A binder for this LuxR C-terminal-related transcriptional regulator from Neptuniibacter sp. has to deal with a chemically mixed surface. Aliphatic side chains on the target's helices and loops lie close to a glutamate, a glutamine and a tyrosine. The problem is to cover the greasy parts while leaving polar groups with hydrogen-bond partners or access to water.

Target sequence: MPSKKVDQLTERQKTVLEGIVQGKSFYVIGCDLGISEAGVRDHMDRIYKRIGVNNRTAAAVAYLKHLNPGMKTRAIGM

Starting nanobody: QVQLAESGGGLVQPGGSLRLSCSASGGTDSILQTGWYRQAPGKQRELVASIIVGLGGLTNYADSVKGRFTISRDNVEKRVYLEMNNLKPEDTAVYYCNALTSRGQYWGQGTQVTVSS

Predicted complex (target, then binder):
Amino acid sequence: MPSKKVDQLTERQKTVLEGIVQGKSFYVIGCDLGISEAGVRDHMDRIYKRIGVNNRTAAAVAYLKHLNPGMKTRAIGM
Amino acid sequence: QVQLAESGGGLVQPGGSLRLSCSASGGTDSILQTGWYRQAPGKQRELVASIIVGLGGLTNYADSVKGRFTISRDNVEKRVYLEMNNLKPEDTAVYYCNALTSRGQYWGQGTQVTVSS
Repeated sequence: MPSKKVDQLTERQKTVLEGIVQGKSFYVIGCDLGISEAGVRDHMDRIYKRIGVNNRTAAAVAYLKHLNPGMKTRAIGM
Repeated sequence: QVQLAESGGGLVQPGGSLRLSCSASGGTDSILQTGWYRQAPGKQRELVASIIVGLGGLTNYADSVKGRFTISRDNVEKRVYLEMNNLKPEDTAVYYCNALTSRGQYWGQGTQVTVSS
């Protein structure tokens, strides 16, 4: 349930994911946050472990689902 | 604050085509995903198509429009398009542009599409 675990991420980790969704490189994300590219990679590794995914696309999709749960999941007519 | 403006709606015969356009202004750097929804009288608003800003522009379509509608995005101009082909009377609705950000969703005012003989 990766999208359910997004609430457990820090605000900095969520900001990293926003950059990933927007197609920013780790270098650019690092510049935005005032940290090294290696620091961004460390954040991504922790994000993967925390929400149970193994790649940046899956992490980004989980984040988008977290932001918009009411519009994507179930048929409203239930 | 993101502001969205739709254009391209109108009246068309069954089997016809229309192209909707949506321009975004204001806080556009915060947009993560854009898309089109529609609402027919007496029905709930439904997703038609969406596209992610990055990640190669992953798309999603409602089953009812697959193969007939195509969403695309111009990253330079900050515009999103909906190409609608082989239109049917059941496609008649108000079509809304949508932008998803981490702070919420933003909606255009809507553009009417009417498919009728």

Residues are numbered sequentially along each chain, not by an antibody scheme, and CDR1 to CDR3 are the nanobody's binding loops. Every structure and outcome here is a computer prediction, with no laboratory measurement behind it. Each mutant is made from and compared with the incumbent, the best design so far.

### Mutant 1: G54V and S102P

In the starting binder, G54 in CDR2 makes a backbone-to-backbone hydrogen bond with target V21, and S102 in CDR3 hydrogen-bonds to target E18. With valine and proline in their places, the mutant is predicted to bind far worse. No reliable pose emerges. Both edits restrict the backbone, which may distort the loops, but their effects cannot be separated.

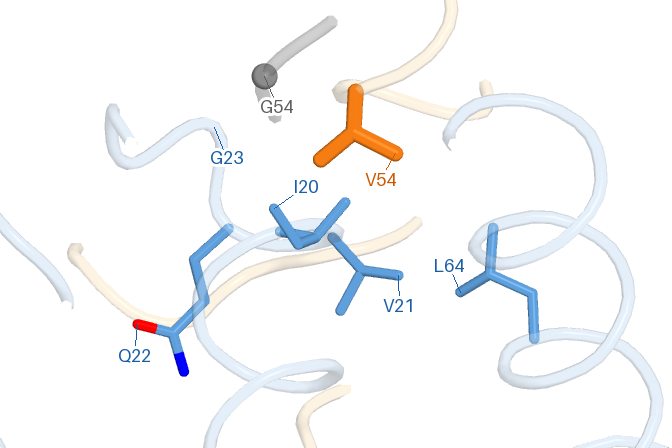
G54V is shown near target V21, Q22, G23 and L64, with the old side chain in gray, the new one in orange and target residues in blue. Each close-up shows one of several predicted models, with close polar atoms joined by dashes; the text goes by what most predictions agree on, which may be fewer bonds.

### Mutant 2: T34S and S102G

Binder T34 in CDR1 has no steady contact with the target, while S102 supplies the hydrogen bond to target E18. This mutant is a better predicted binder and becomes the incumbent, carrying both edits forward. S34 also makes no lasting contact, G102 only grazes target E18, Y63 and L67, and binder V53 now packs against target Q22. The serine's hydrogen bond appears dispensable. Smaller residues may let the loops settle more comfortably, though neither edit can be credited alone.

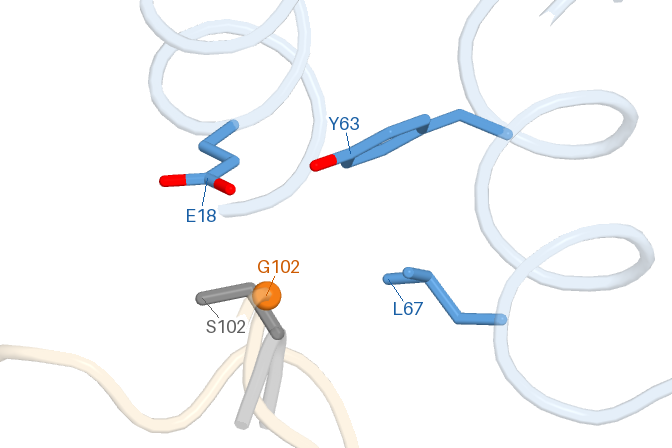
S102G is shown with target E18, Y63 and L67.

### Mutant 3: Q33M and G54Y

Q33 in the binder's CDR1 brushes target M71, and G54 retains its backbone bond to target V21. The pair of edits gives a much poorer predicted binder, with no dependable placement on the target. Glycine 54 has now been replaced in two unsuccessful mutants, hinting that a side chain is hard to fit there, although each had a second edit.

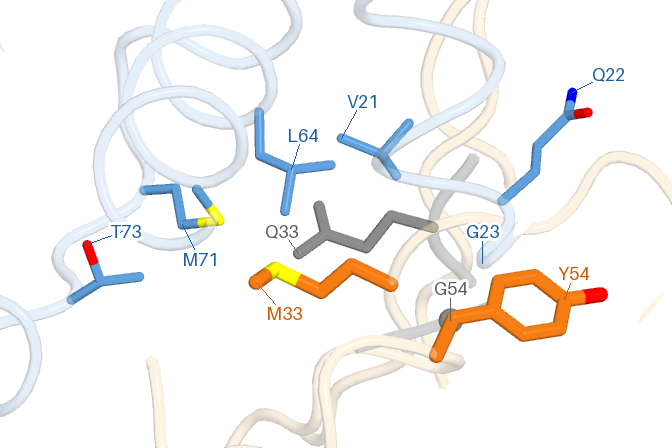
G54Y and Q33M are shown with target V21, Q22, G23 and M71.

### Mutant 4: S30D, L58G, L100N and G102A

Of these binder residues, only L100 in CDR3 packs firmly, against target L67 and N68. S30 in CDR1 grazes target Q22, L58 in CDR2 has no steady partner, and G102 lightly meets target E18, Y63 and L67. The mutant is predicted to bind much worse, and its pose is uncertain. Putting a polar amide in place of a leucine-to-leucine contact is a plausible cause, but any of the four edits could contribute.

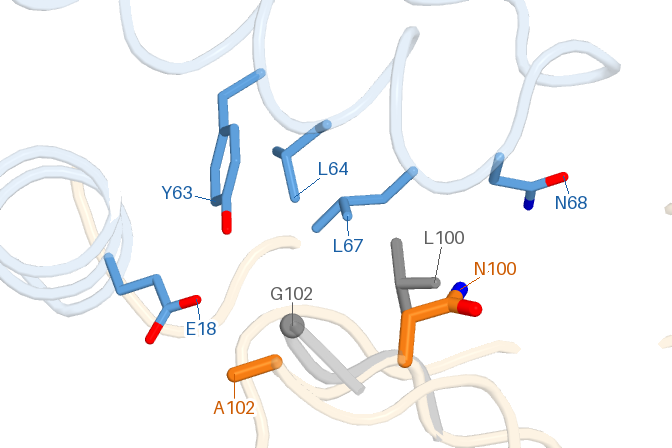
L100N and G102A, laid onto the incumbent's pose, are shown with target E18, Y63, L67 and N68.

### Mutant 5: T101L

Binder T101 in CDR3 makes only glancing contact with target L67. With leucine here, the design is predicted to bind worse. L101 reaches the same target residue just as lightly, so the added hydrocarbon buys no packing. The contacts do not explain the decline.

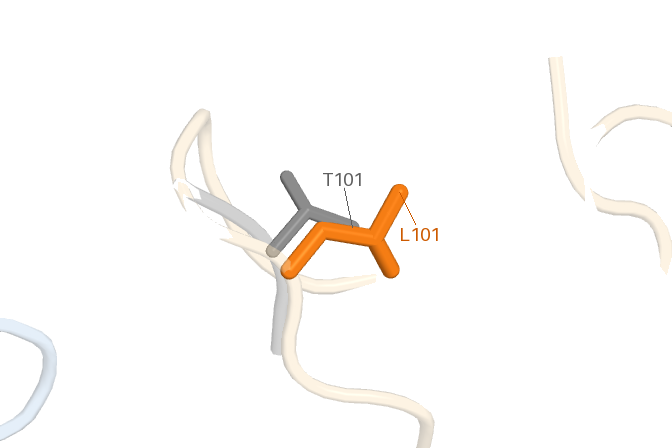
T101L is shown with no target residue close enough to be drawn.

### Mutant 6: S30Y

This edit puts an aromatic ring at binder S30, which skims target Q22. The result is a poorer predicted binder. Y30 still only skims Q22, and binder V53 loses its packing on that residue. The ring may disturb the neighboring loops without finding a surface of its own.

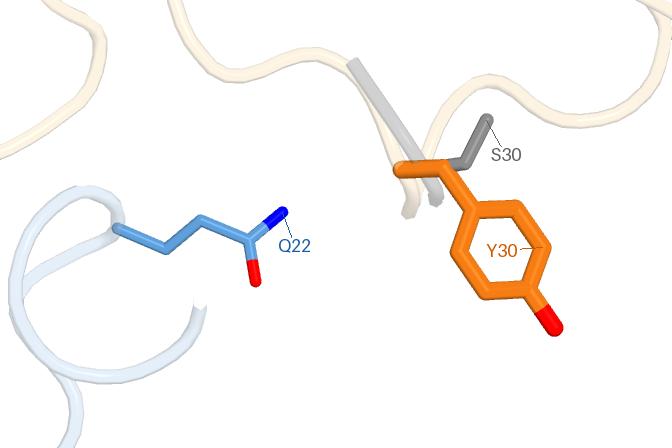
S30Y is shown beside target Q22.

### Mutant 7: I31S and L32K

In the binder's CDR1, the backbone of I31 hydrogen-bonds to target Q22, and L32 packs among target E18, V21, Q22 and L64. The double mutant is predicted to bind far worse and cannot be placed with confidence. Lysine might in principle pair with E18, but it would also bring a charge against V21 and L64. That is a likely cost, and the loss of the isoleucine side chain may add to it.

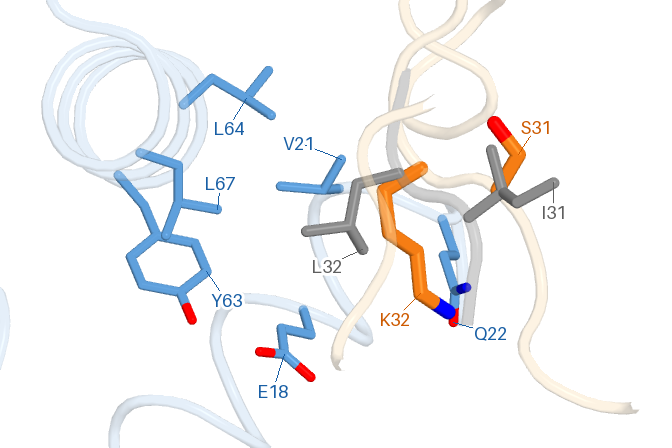
L32K and I31S, laid onto the incumbent's pose, are shown with target E18, V21, Q22 and L64.

### Mutant 8: I52L

Binder I52 in CDR2 rests on target L64. Exchanging it for its isomer yields a poorer predicted binder. L52 keeps L64 and reaches target I76, while binder L32 trades target L64 for Y63. Moving the branch point may shift the packing unfavorably, so a new contact need not be a net gain.

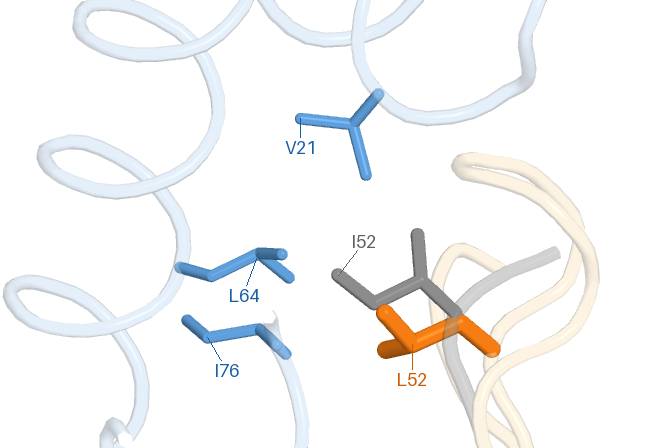
I52L is shown with target V21, L64 and I76.

### Mutant 9: L32Q and L55F

Binder L32 lies against target E18, V21, Q22 and L64, and L55 in CDR2 covers target V21 and A60. Together, the edits make a far poorer predicted binder, for which no trustworthy pose is found. Phenylalanine preserves the nonpolar character of position 55, whereas glutamine makes position 32 polar. L32Q is therefore the likelier culprit, though it is not tested alone.

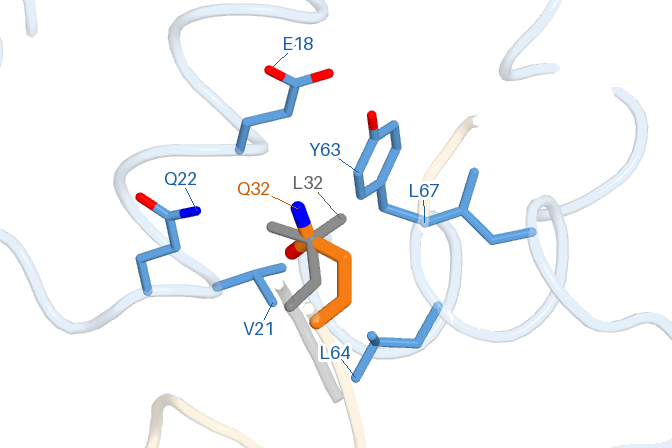
L32Q is shown with target E18, V21, Q22 and L64.

### Mutant 10: D29S

D29 in the binder's CDR1 hydrogen-bonds to target Q22 through its backbone. The serine mutant is predicted to bind about as well as the incumbent, which stays in place. S29 makes the same bond. Since the main chain provides this contact, the side chain's charge probably matters little.

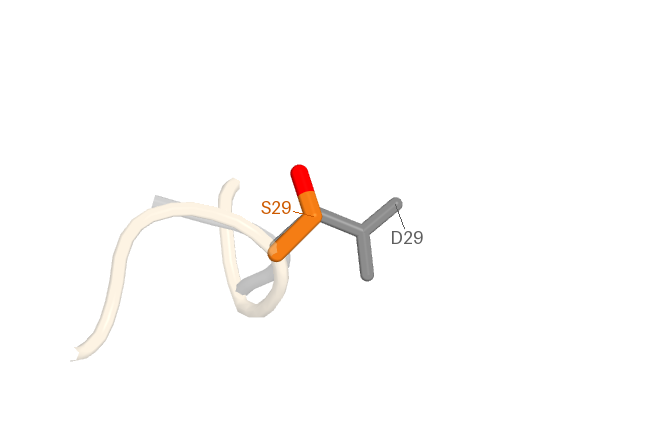
D29S is shown with no target residue close enough to be drawn.

### Mutant 11: L32I

Here the sole edit is at binder L32, the residue nestled among target E18, V21, Q22 and L64. Isoleucine makes the design a much poorer predicted binder, and no convincing pose remains. The two side chains have the same size and similar hydrophobicity, but isoleucine branches next to the backbone. This position apparently depends on leucine's shape as well as its nonpolar character.

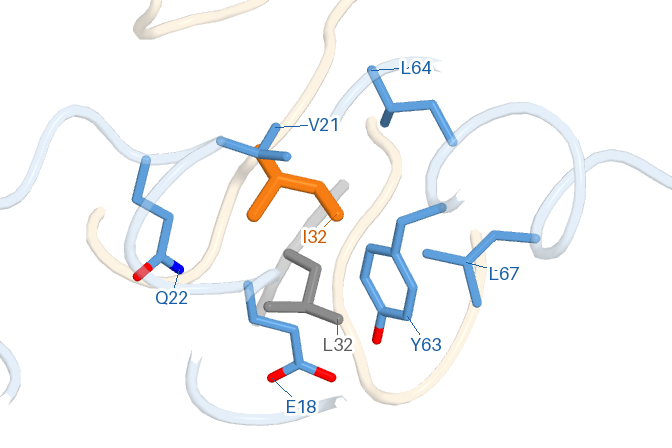
L32I is shown with target E18, V21, Q22 and L64.

### Mutant 12: T101V

Binder T101, in slight contact with target L67, exchanges its hydroxyl for a methyl group. The mutant is predicted to bind far worse. V101 has no steady contact, and binder R103 forms salt bridges with target E11 and E18 and packs on target K14. Meanwhile, binder I31 and V53 lose their contacts with target Q22, and binder L32 leaves target L64. The new salt bridges evidently do not compensate. Since leucine also fares worse here, the threonine hydroxyl may help hold CDR3 in shape.

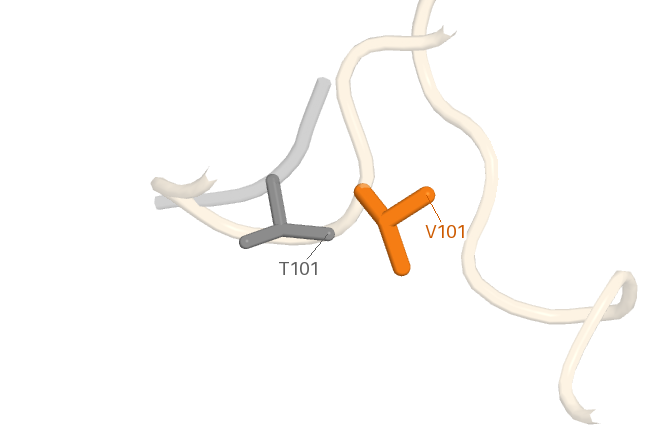
T101V is shown with no target residue near enough to appear.

### Mutant 13: S30G, Q33M, L55F and Q105N

Binder S30, Q33 and the CDR3 residue Q105 make only light contact with target Q22, M71 and N68, respectively. Binder L55 packs on target V21 and A60. This mutant is predicted to bind better, and all four edits pass into the new incumbent.

M33 packs on target M71 and I76, and F55 extends its coverage to target T57 and M78. N105 hydrogen-bonds to target N68, while G30 still just brushes Q22. Binder L32 gains target Y63, and both it and I52 leave target L64. Broader nonpolar packing is a plausible source of the gain, but no edit is isolated. The presence of Q33M and L55F here strengthens the case against their partners, G54Y and L32Q, in mutants 3 and 9.

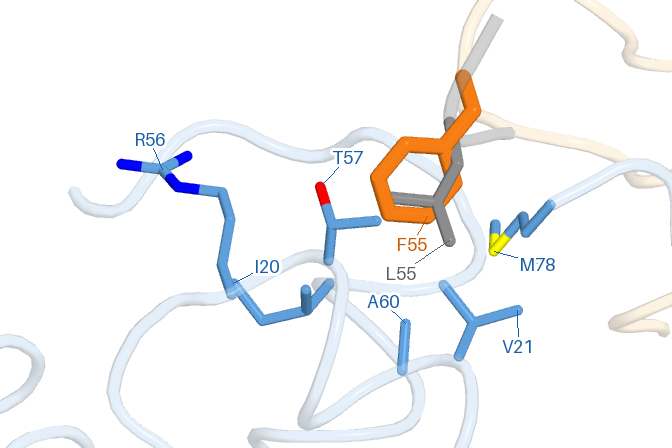
L55F is shown with target V21, T57, A60 and M78.

### Mutant 14: G30Y

Binder position 30, now glycine, remains at the fringe of target Q22. With tyrosine, the design is predicted to bind much worse and lacks a credible pose. The ring is thus unfavorable in two backgrounds, suggesting that this part of CDR1 accommodates small residues more easily.

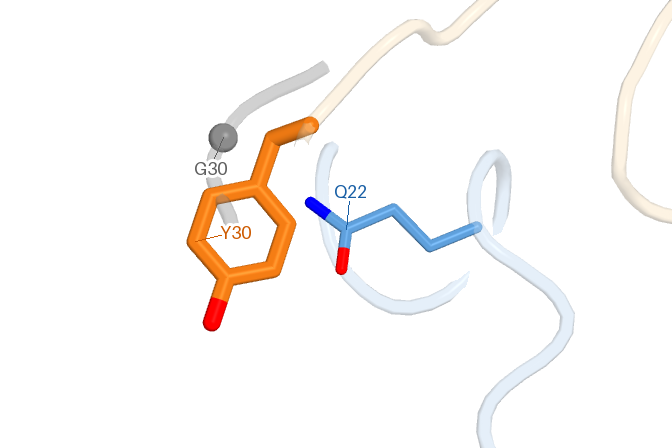
G30Y is shown beside target Q22.

### Mutant 15: L32I, F55P, L58D and L100I

In the incumbent, L32 packs on target E18, V21, Q22 and Y63, and F55 on target V21, T57, A60 and M78. Binder L58 meets target M78, and L100 meets target L67 and N68. Changing all four produces a far poorer predicted binder whose position is unresolved. L32I was damaging alone and may suffice here. Losing the ring and placing a charge near methionine could compound the harm.

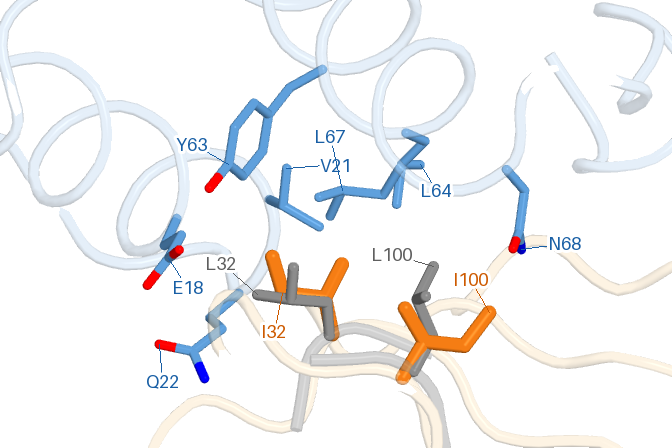
L32I and L100I, laid onto the incumbent's pose, are shown with target E18, V21, Q22, Y63, L67 and N68.

### Mutant 16: G54S and F55T

Binder G54 makes the backbone bond to target V21, next to the ring of F55, which spans target V21, T57, A60 and M78. This mutant is predicted to bind far worse. S54 packs on target Q22 in place of the backbone bond, and T55 scarcely reaches target G23. Binder M33 also loses target I76, and N105 loses its bond to target N68. Small polar residues seem unable to replace the lost packing, though the share of each edit is unknown.

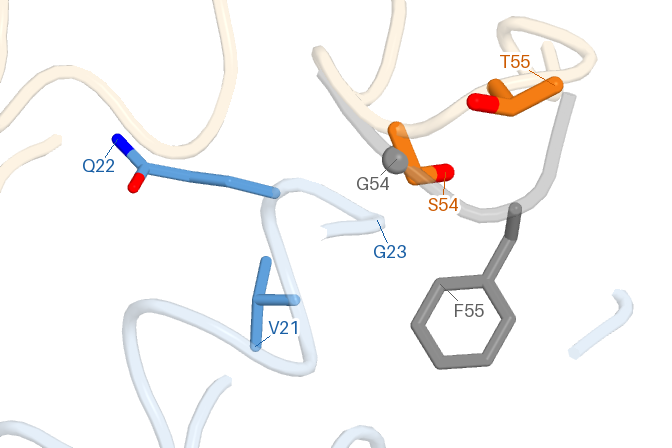
F55T and G54S are shown with target V21, Q22 and G23, with the incumbent laid onto the mutant's pose.

### Mutant 17: I52F

Binder I52 now packs on target I76 and M78. Phenylalanine here gives a better predicted binder, which takes over as the incumbent. F52 packs on target L64, M71 and I76. Binder F55 gains target L64 and I76, and binder L58 gains target A75. In exchange, binder L32 leaves target Y63, M33 leaves target I76, and G54 loses its backbone bond to target V21. The ring probably fills the space between the target's helix and loop in a way that neither isoleucine nor leucine can.

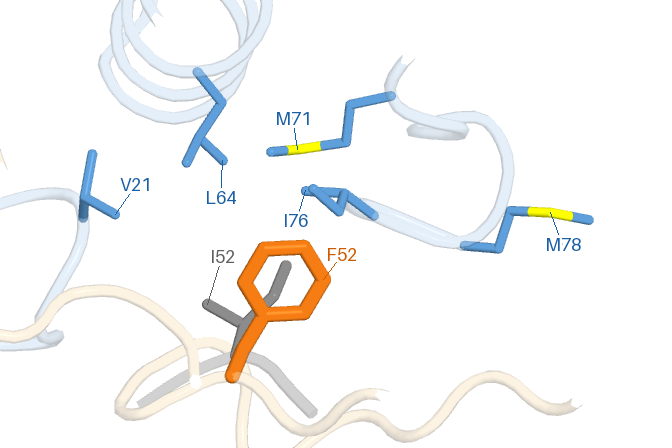
I52F is shown with target V21, L64, M71, I76 and M78.

### What the target wants

Mutant 17 is the best design overall. It carries S30G, Q33M, T34S, I52F, L55F, S102G and Q105N, has a confidently modelled interface, and is predicted to bind far better than the starting nanobody.

Final sequence: QVQLAESGGGLVQPGGSLRLSCSASGGTDGILMSGWYRQAPGKQRELVASIFVGFGGLTNYADSVKGRFTISRDNVEKRVYLEMNNLKPEDTAVYYCNALTGRGNYWGQGTQVTVSS

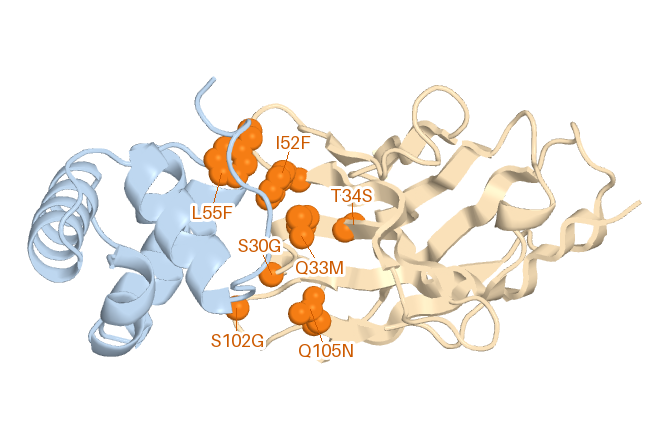
The final complex is shown with the target in pale blue, the binder in pale orange and the side chains that differ from the start as orange spheres.

The predictions favor broad nonpolar coverage of target V21, A60, L64, M71 and I76, supplied by binder F52, F55 and M33, with the clearest evidence for F52. They also favor keeping leucine at binder position 32, against target E18, V21 and Q22, where even isoleucine is a poor substitute. Binder L58 on target A75 and I76, and L100 on target L67, complete the nonpolar contacts. Target Q22 is held by packing from binder V53 and by backbone hydrogen bonds from positions 29 and 31, and position 29 accepts either aspartate or serine.

On the binder, the predictions also favor a small residue at 30, threonine at 101 and glycine at 54, although that glycine is never changed alone and its hydrogen bond is absent from the final model. They argue against tyrosine at 30, leucine at 52, leucine or valine at 101, and polar or charged replacements for the packing residues. Extra hydrogen bonds or salt bridges appear to be a poor trade when they cost well-fitted nonpolar contacts.